# Fitting a nanobody to the helix and strand of a DUF5615 protein

The site on this bacterial DUF5615 domain-containing protein poses a mixed chemical problem. A helix presents polar, charged and aliphatic side chains close together, while the strand beside it offers backbone hydrogen bonds. A binder has to cover the nonpolar surface without leaving buried polar groups unpaired. All structures and outcomes here are computed, and none has been checked by experiment.

Target sequence: MHFTPSLPIIHVSALGKSLSDTEIWQYAKEKNLVIITKDVDFSDRLMLDSNPPKVVHLRFGNMRKREFHQFLAYIWPQIEELIVDHKLVNVYLDQIEAFR

Starting nanobody (VHH): DVQLVESGGGLVQPGGSLRLSCAASGFTVRRSRVGWFRQAPGKEREFIGAIRVPINTKYYADSEQGRFTISRDNSKNTLYLQMNSLRPEDTAVYYCAKGDDPDSISEPPEDFDYWGQGTLVTVSS

In silico complex, binder last:
Amino acid sequence: MHFTPSLPIIHVSALGKSLSDTEIWQYAKEKNLVIITKDVDFSDRLMLDSNPPKVVHLRFGNMRKREFHQFLAYIWPQIEELIVDHKLVNVYLDQIEAFR
Amino acid sequence: DVQLVESGGGLVQPGGSLRLSCAASGFTVRRSRVGWFRQAPGKEREFIGAIRVPINTKYYADSEQGRFTISRDNSKNTLYLQMNSLRPEDTAVYYCAKGDDPDSISEPPEDFDYWGQGTLVTVSS
Repeated sequence: MHFTPSLPIIHVSALGKSLSDTEIWQYAKEKNLVIITKDVDFSDRLMLDSNPPKVVHLRFGNMRKREFHQFLAYIWPQIEELIVDHKLVNVYLDQIEAFR
Repeated sequence: DVQLVESGGGLVQPGGSLRLSCAASGFTVRRSRVGWFRQAPGKEREFIGAIRVPINTKYYADSEQGRFTISRDNSKNTLYLQMNSLRPEDTAVYYCAKGDDPDSISEPPEDFDYWGQGTLVTVSS
């Protein structure tokens, strides 16, 4: 995992079997975690929160596990660079978008 | 010589849309860091967003990502700014700019080395 010193990443499945999106959001805020997700709900919540956690929104379809890890490793340096100063990073197969 | 020429500015009503173009020569937009700024009367130049390599990395200054979108057409060597839901406070001269460091995500105007002459956008009833 590649983080800023104070903003480690967490995958939703590591938090247990059935946490709500609100519970995940609050946990990430309390622990200063970056949320990585395919769920648009988290990127939408950024607009409503005055002090949101940072979100990396994966906006591409399902792929095989090996292909997913290879693609993520390829783009991860750019995600790490962008997430330092941006609260939302949208990741597509052919582009990345970062928003303050 | 590097040149950037903006076009597409004009008068538009609030709620309207405009697409600005920036025709580039002397370099390839495809392999460059290029972006958009604006300057309202009496204000400093304000970063809007930019696009760079690899894989069309785009970065923007604010959270209103649905209103303004940067794109490029590499076959025409042209950068675009699509502006939707325009408001009177969007009235400004809009500039495109190129930075010499293609891998940067820097936003300040002093980190962009080449500038167009600008195109005026007026949002008014």

Numbering is sequential along each chain and follows no antibody scheme. In the starting model, binder CDR2 spans the target helix, around Q78, E81 and L82, and the target strand, I96 to F99. Binder framework residue Y60 continues along that strand, while I105 and E107 of CDR3 reach target E81 and R100, respectively. Each trial changes the binder and is compared with the reference, the best design so far.

## 1. P54S

P54S gives a predicted gain over the starting design. The CDR2 proline rests against target Q78, whereas serine forms a hydrogen bond with it, so a polar partner may suit this amide. Removing the proline ring may also let the loop settle: binder I55 now reaches target Q78, T57 meets target I96, and Y60 adds a backbone bond to target R100, although K58 loses its hydrogen bond to target Q95. This variant becomes the reference.

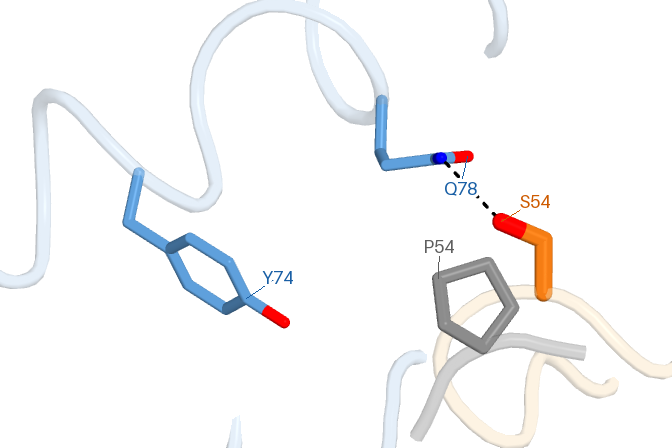
P54S beside target Y74 and Q78, with the old side chain gray, the new one orange and target residues blue. Throughout, dashed lines are the polar contacts of just the one model drawn; only those that persist from model to model count as bonds in the text.

## 2. N56G+T57V

With N56G+T57V, predicted affinity is much lower. In the reference, binder N56 lies against target Q95, and T57 touches target L82 and I96, bridging helix and strand. The variant cannot be placed with confidence. Glycine removes a side chain and loosens the backbone, while valine trades a hydroxyl for a methyl, and either could be responsible.

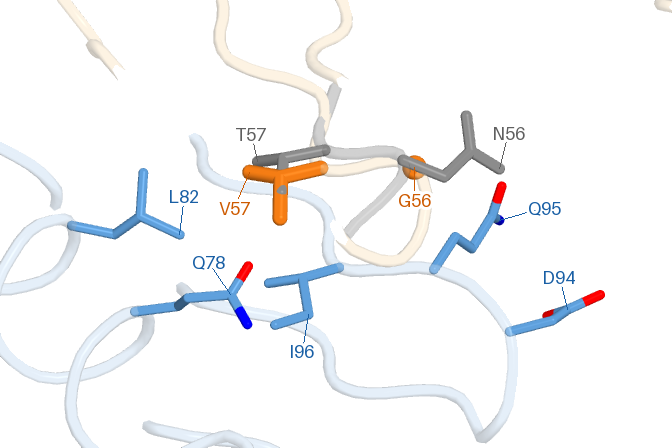
N56G+T57V with target Q78, L82, D94, Q95 and I96.

## 3. R52N

R52N is expected to reduce affinity sharply. This CDR2 arginine forms a hydrogen bond with target Q78 and a salt bridge with target E81. Asparagine is neutral and much shorter, so it probably cannot replace those interactions, though there is no dependable model of the new complex to inspect.

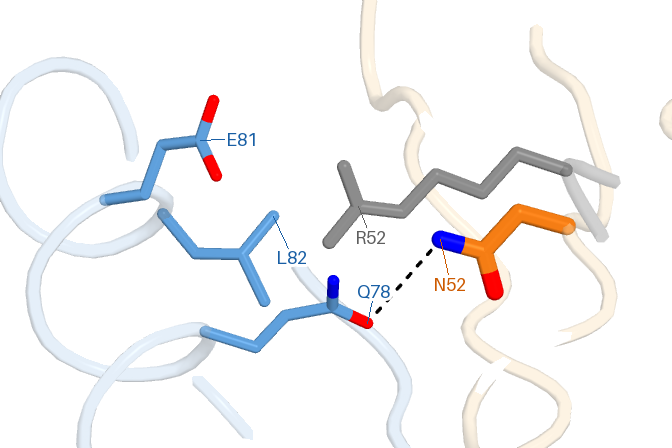
R52N with target Q78, E81 and L82.

## 4. K58Q

K58Q brings a large predicted loss. Binder K58 pairs its backbone with target I96 and A98 and lies against target E97. Glutamine could in principle make the same backbone bonds, yet no reliable binding geometry emerges. The side chain therefore seems to matter, perhaps by placing a positive charge near the target glutamate.

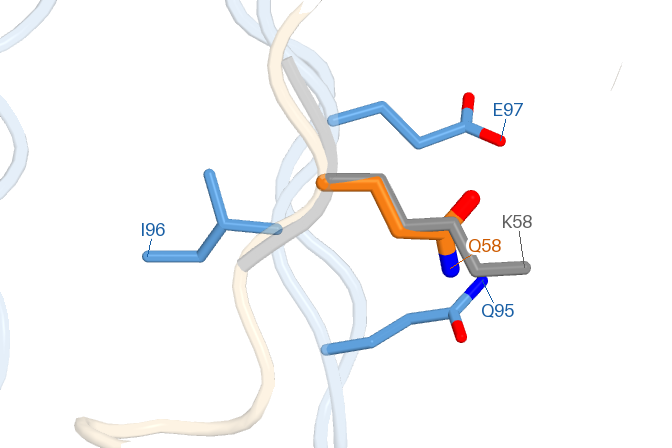
K58Q with target Q95, I96 and E97.

## 5. N56A

Predicted affinity is far lower with N56A. The asparagine contacts target Q95, while the alanine variant has no well-defined placement. Altering position 56 is thus harmful on its own, plausibly because the polar amide is lost. The same cause could have operated in trial 2, although that does not clear T57V.

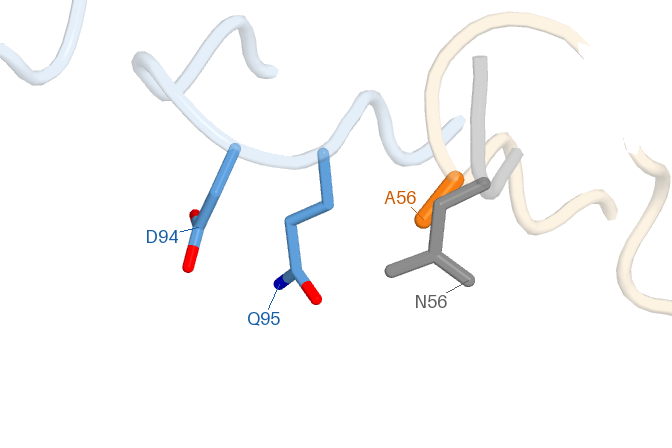
N56A with target D94 and Q95.

## 6. Y59L+I105M

The pair Y59L+I105M produces a large predicted loss. Binder Y59, in CDR2, only grazes target H86 and A98, while I105 sits against target E81 and L82. Both replacements are hydrophobic but differ in shape from the originals. The resulting complex is too uncertain to show which change is at fault.

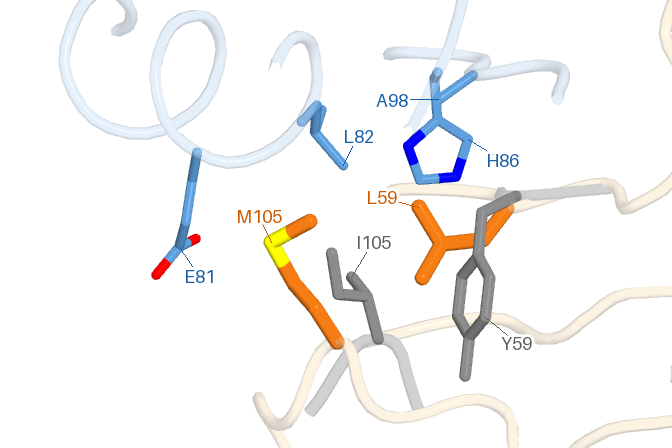
Y59L+I105M with target E81, L82, H86 and A98.

## 7. T57L

T57L is expected to reduce affinity greatly. Threonine fits against target L82 and I96, nonpolar neighbours that might seem to welcome leucine. The variant, however, finds no convincing position on the target. Leucine may be too bulky, or the site may depend on threonine's hydroxyl or its strand-favoring branched shape.

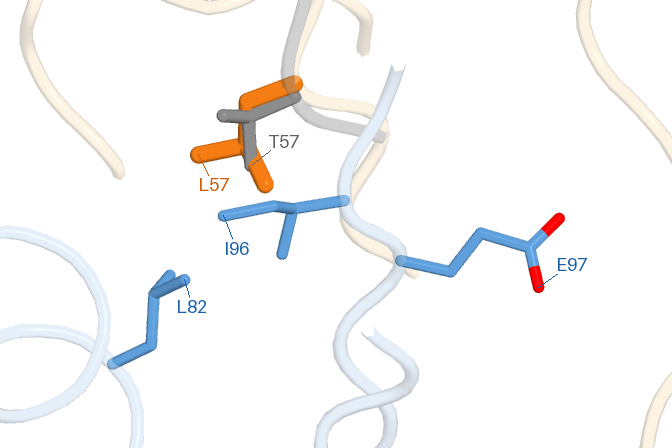
T57L with target L82, I96 and E97.

## 8. I55V+I105L

With I55V+I105L, predicted affinity is higher. Valine in CDR2 keeps the contacts with target I75, Q78 and I96, and leucine in CDR3 keeps those with target E81 and L82. Since the partners are unchanged, the contacts do not explain the gain. A finer steric fit is possible at either position. Both changes enter the reference alongside P54S.

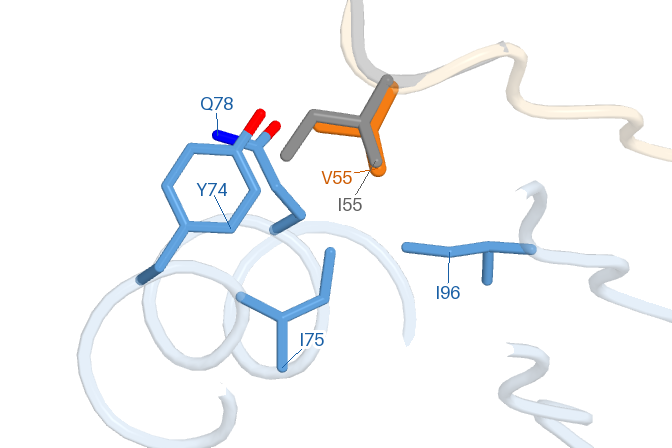
I55V with target Y74, I75, Q78 and I96.

## 9. S54T+V55A+P109A

S54T+V55A+P109A is expected to enhance affinity. Threonine gives up serine's hydrogen bond and only brushes target Q78. Alanine at 55 retains target Q78 and I96 but no longer reaches I75, and CDR3 position 109 has no consistent target contact before or after.

These thinner contacts do not account for the result, which may reflect loop shape and cannot be assigned to any one change. The hydrogen bond from position 54 is evidently dispensable in this setting. All three changes are carried forward.

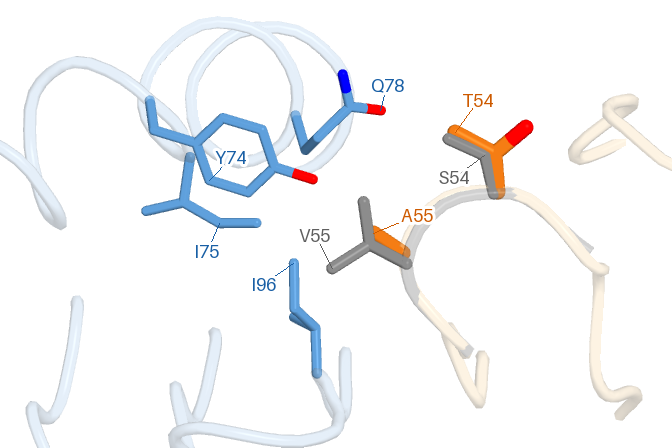
S54T+V55A with target Y74, I75, Q78 and I96.

## 10. N56Q+Y59D+L105S

N56Q+Y59D+L105S leads to a large predicted loss. In the current reference, binder N56 has hydrogen bonds to the backbone of target D94 and I96; glutamine keeps only the contact with target Q95. Serine at 105 exchanges packing against target E81 and L82 for a backbone hydrogen bond to target R100. Binder R52 also loses its bond to target Q78.

Aspartate at 59 gains a hydrogen bond to target H86 and a salt bridge with target R100. The new polar contacts apparently fail to repay what is lost, perhaps because they must compete with water.

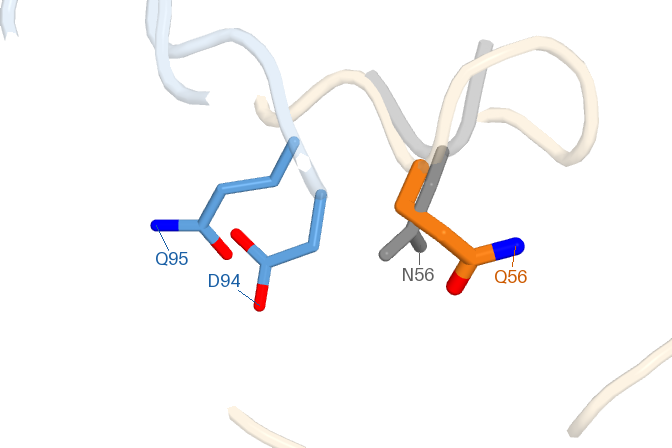
N56Q with target D94 and Q95.

## 11. K58S+Y59L

Predicted affinity is lower with K58S+Y59L. Serine preserves the backbone pairing with target I96 and A98 but loses lysine's contact with target E97. Leucine at 59 merely skims target L82, H86 and A98. Elsewhere, binder A55 leaves target Q78 and binder L105 leaves target L82. The result fits a role for the lysine side chain, though Y59L may contribute.

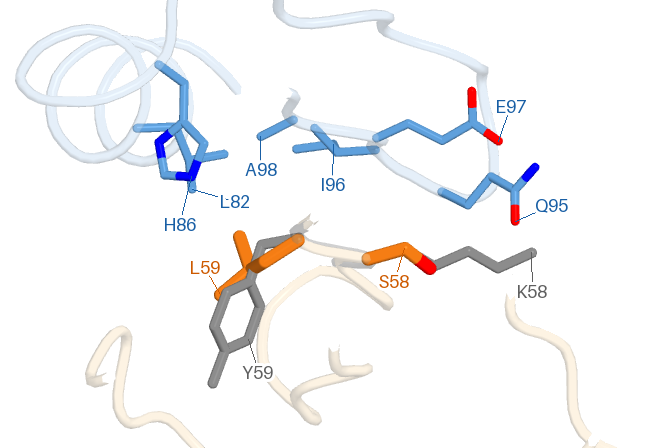
K58S+Y59L with target L82, H86 and Q95 through A98.

## 12. K58P

K58P causes a steep predicted loss. Lysine bonds through its backbone to target I96 and A98, whereas proline lacks an amide hydrogen and has a constrained backbone. Disrupted strand pairing is a likely cause, together with the missing lysine side chain, but the variant yields no trustworthy complex to confirm this.

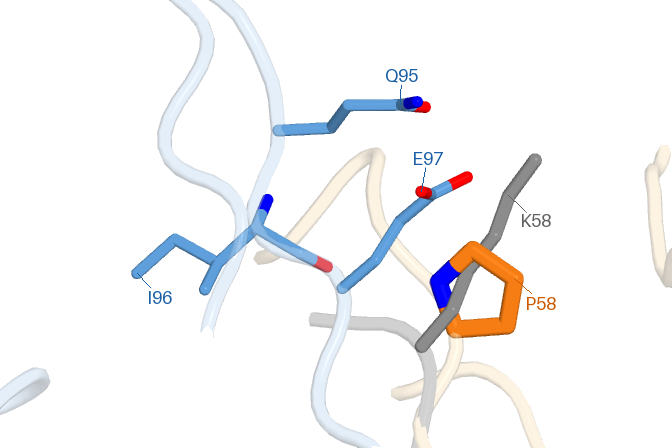
K58P laid onto the earlier design's pose, with target Q95, I96 and E97.

## 13. R52N

R52N, now made in the current reference, again leaves predicted affinity much lower. This time the contacts can be read: asparagine hardly reaches target Q78, and the salt bridge with target E81 is gone. Binder T57 picks up a hydrogen bond to target Q78, but Y60 loses its backbone bond to target R100 and E107 its packing there. The arginine may therefore help seat the wider interface.

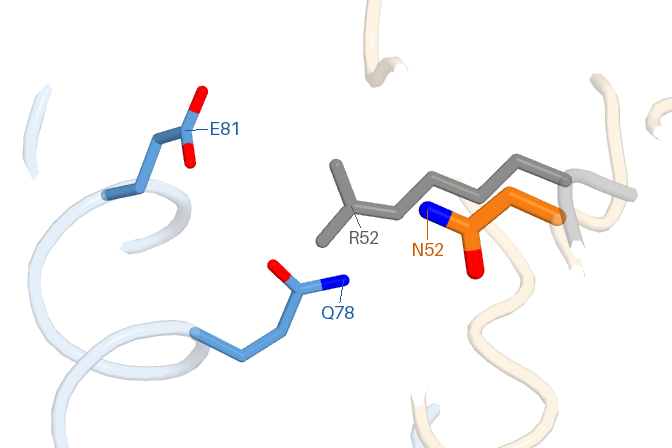
R52N with target Q78 and E81.

## 14. N56D+T57E+K58I

N56D+T57E+K58I is expected to reduce affinity severely. The original residues run along target D94 to A98, with T57 also touching target L82, and the variant cannot be reliably positioned. Adding acids and removing a lysine near target D94 and E97 probably creates repulsion, and glutamate at 57 would face nonpolar neighbours. The individual effects cannot be separated.

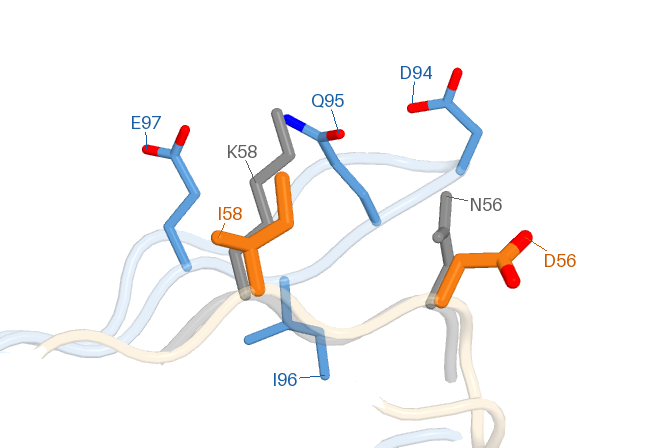
N56D+K58I laid onto the earlier design's pose, with target D94 through E97.

## 15. Y59F

Y59F leaves predicted affinity essentially unchanged. Phenylalanine makes the same glancing contact with target H86 and A98 as tyrosine, which suggests that the hydroxyl adds little. Binder R52 loses its hydrogen bond to target Q78 without evident cost, so its salt bridge may be the more important interaction. The reference keeps tyrosine.

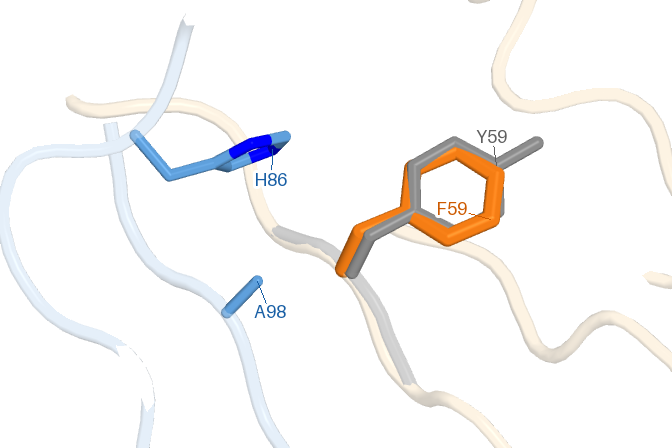
Y59F with target H86 and A98.

## 16. Y59R

For Y59R, the outcome is a large predicted loss. Arginine makes fuller contact than tyrosine, lying against target L82 and H86, but it brings a positive charge close to target R100. Repulsion plausibly outweighs the added packing. Binder A55 also loses touch with target Q78.

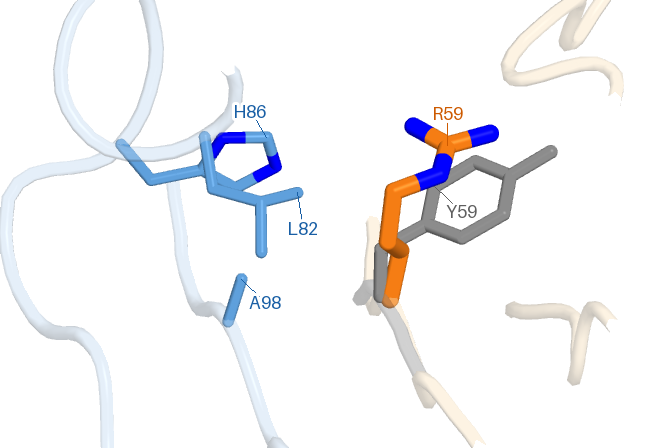
Y59R with target L82, H86 and A98.

## 17. L105P

L105P is expected to reduce affinity. Leucine covers target E81 and L82, while proline reaches only E81. Binder E107 also stops packing against target R100. The shorter, rigid residue probably sacrifices hydrophobic contact and may reshape this part of CDR3.

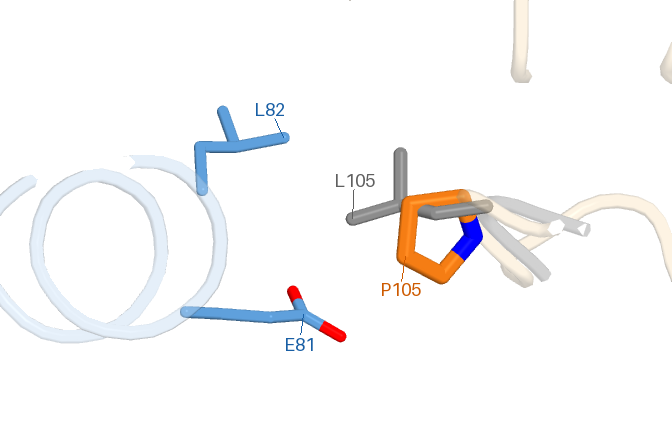
L105P with target E81 and L82.

## 18. R52H+A55Q+T57I

With R52H+A55Q+T57I, predicted affinity is far lower. Histidine makes no lasting contact where arginine engaged target Q78 and E81. Glutamine at 55 shifts from target Q78 and I96 to Y74 and I75, with a hydrogen bond to Y74. Isoleucine at 57 keeps target L82 and I96 and adds Q78, while binder N56 loses its bonds to target D94 and I96. The R52N trials make removal of arginine a likely contributor, though it is not isolated here.

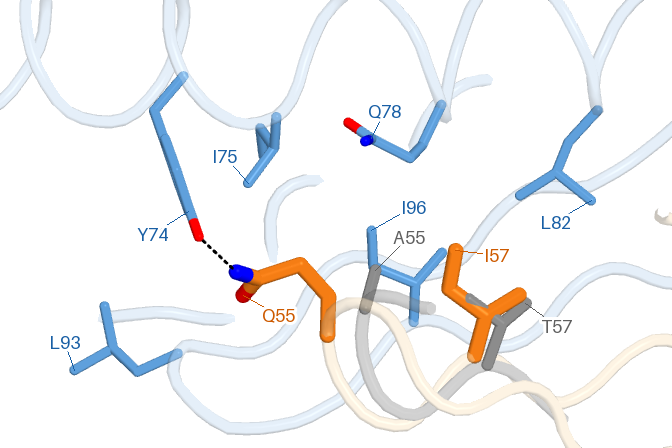
A55Q+T57I with target Y74, I75, Q78, L82, L93 and I96.

## What the target asks of a binder

The best design is the reference set in trial 9, which differs from the start by P54T+I55A+I105L+P109A. It shows a large predicted gain over the start, and its interface is modelled with moderate confidence.

Final sequence: DVQLVESGGGLVQPGGSLRLSCAASGFTVRRSRVGWFRQAPGKEREFIGAIRVTANTKYYADSEQGRFTISRDNSKNTLYLQMNSLRPEDTAVYYCAKGDDPDSLSEPAEDFDYWGQGTLVTVSS

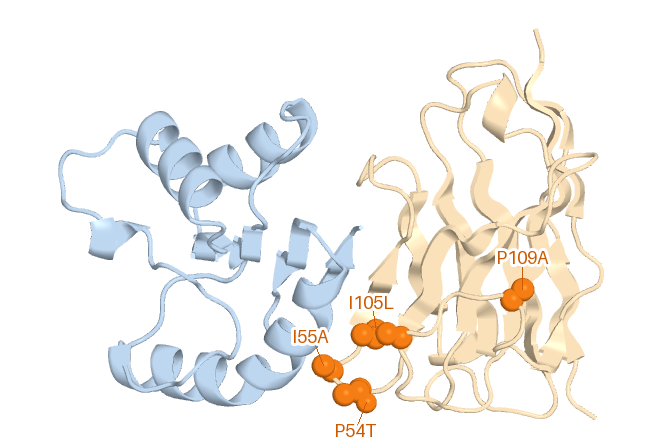
The final complex, with the target pale blue, the binder pale orange and side chains that differ from the start as orange spheres.

The predictions favor a binder that pairs with the target strand while holding the helix. Binder N56, K58 and Y60 supply backbone hydrogen bonds along target I96, A98 and R100. Side chains count here too, with asparagine preferred at 56, lysine at 58 beside target E97, and a compact threonine at 57 against target L82 and I96. Opposite charges meet on both sides, with binder R52 at target E81 and binder E107 at target R100, although neither E107 nor Y60 is varied.

Around this core, the best model has small residues at binder positions 54 and 55 and leucine at 105 against target L82, choices that are favored only as parts of combined changes. Position 59 does best with a neutral aromatic ring. The predictions argue against shortening binder R52, replacing N56 or K58, placing leucine at 57 or proline at 58 or 105, and bringing a positive charge near target R100.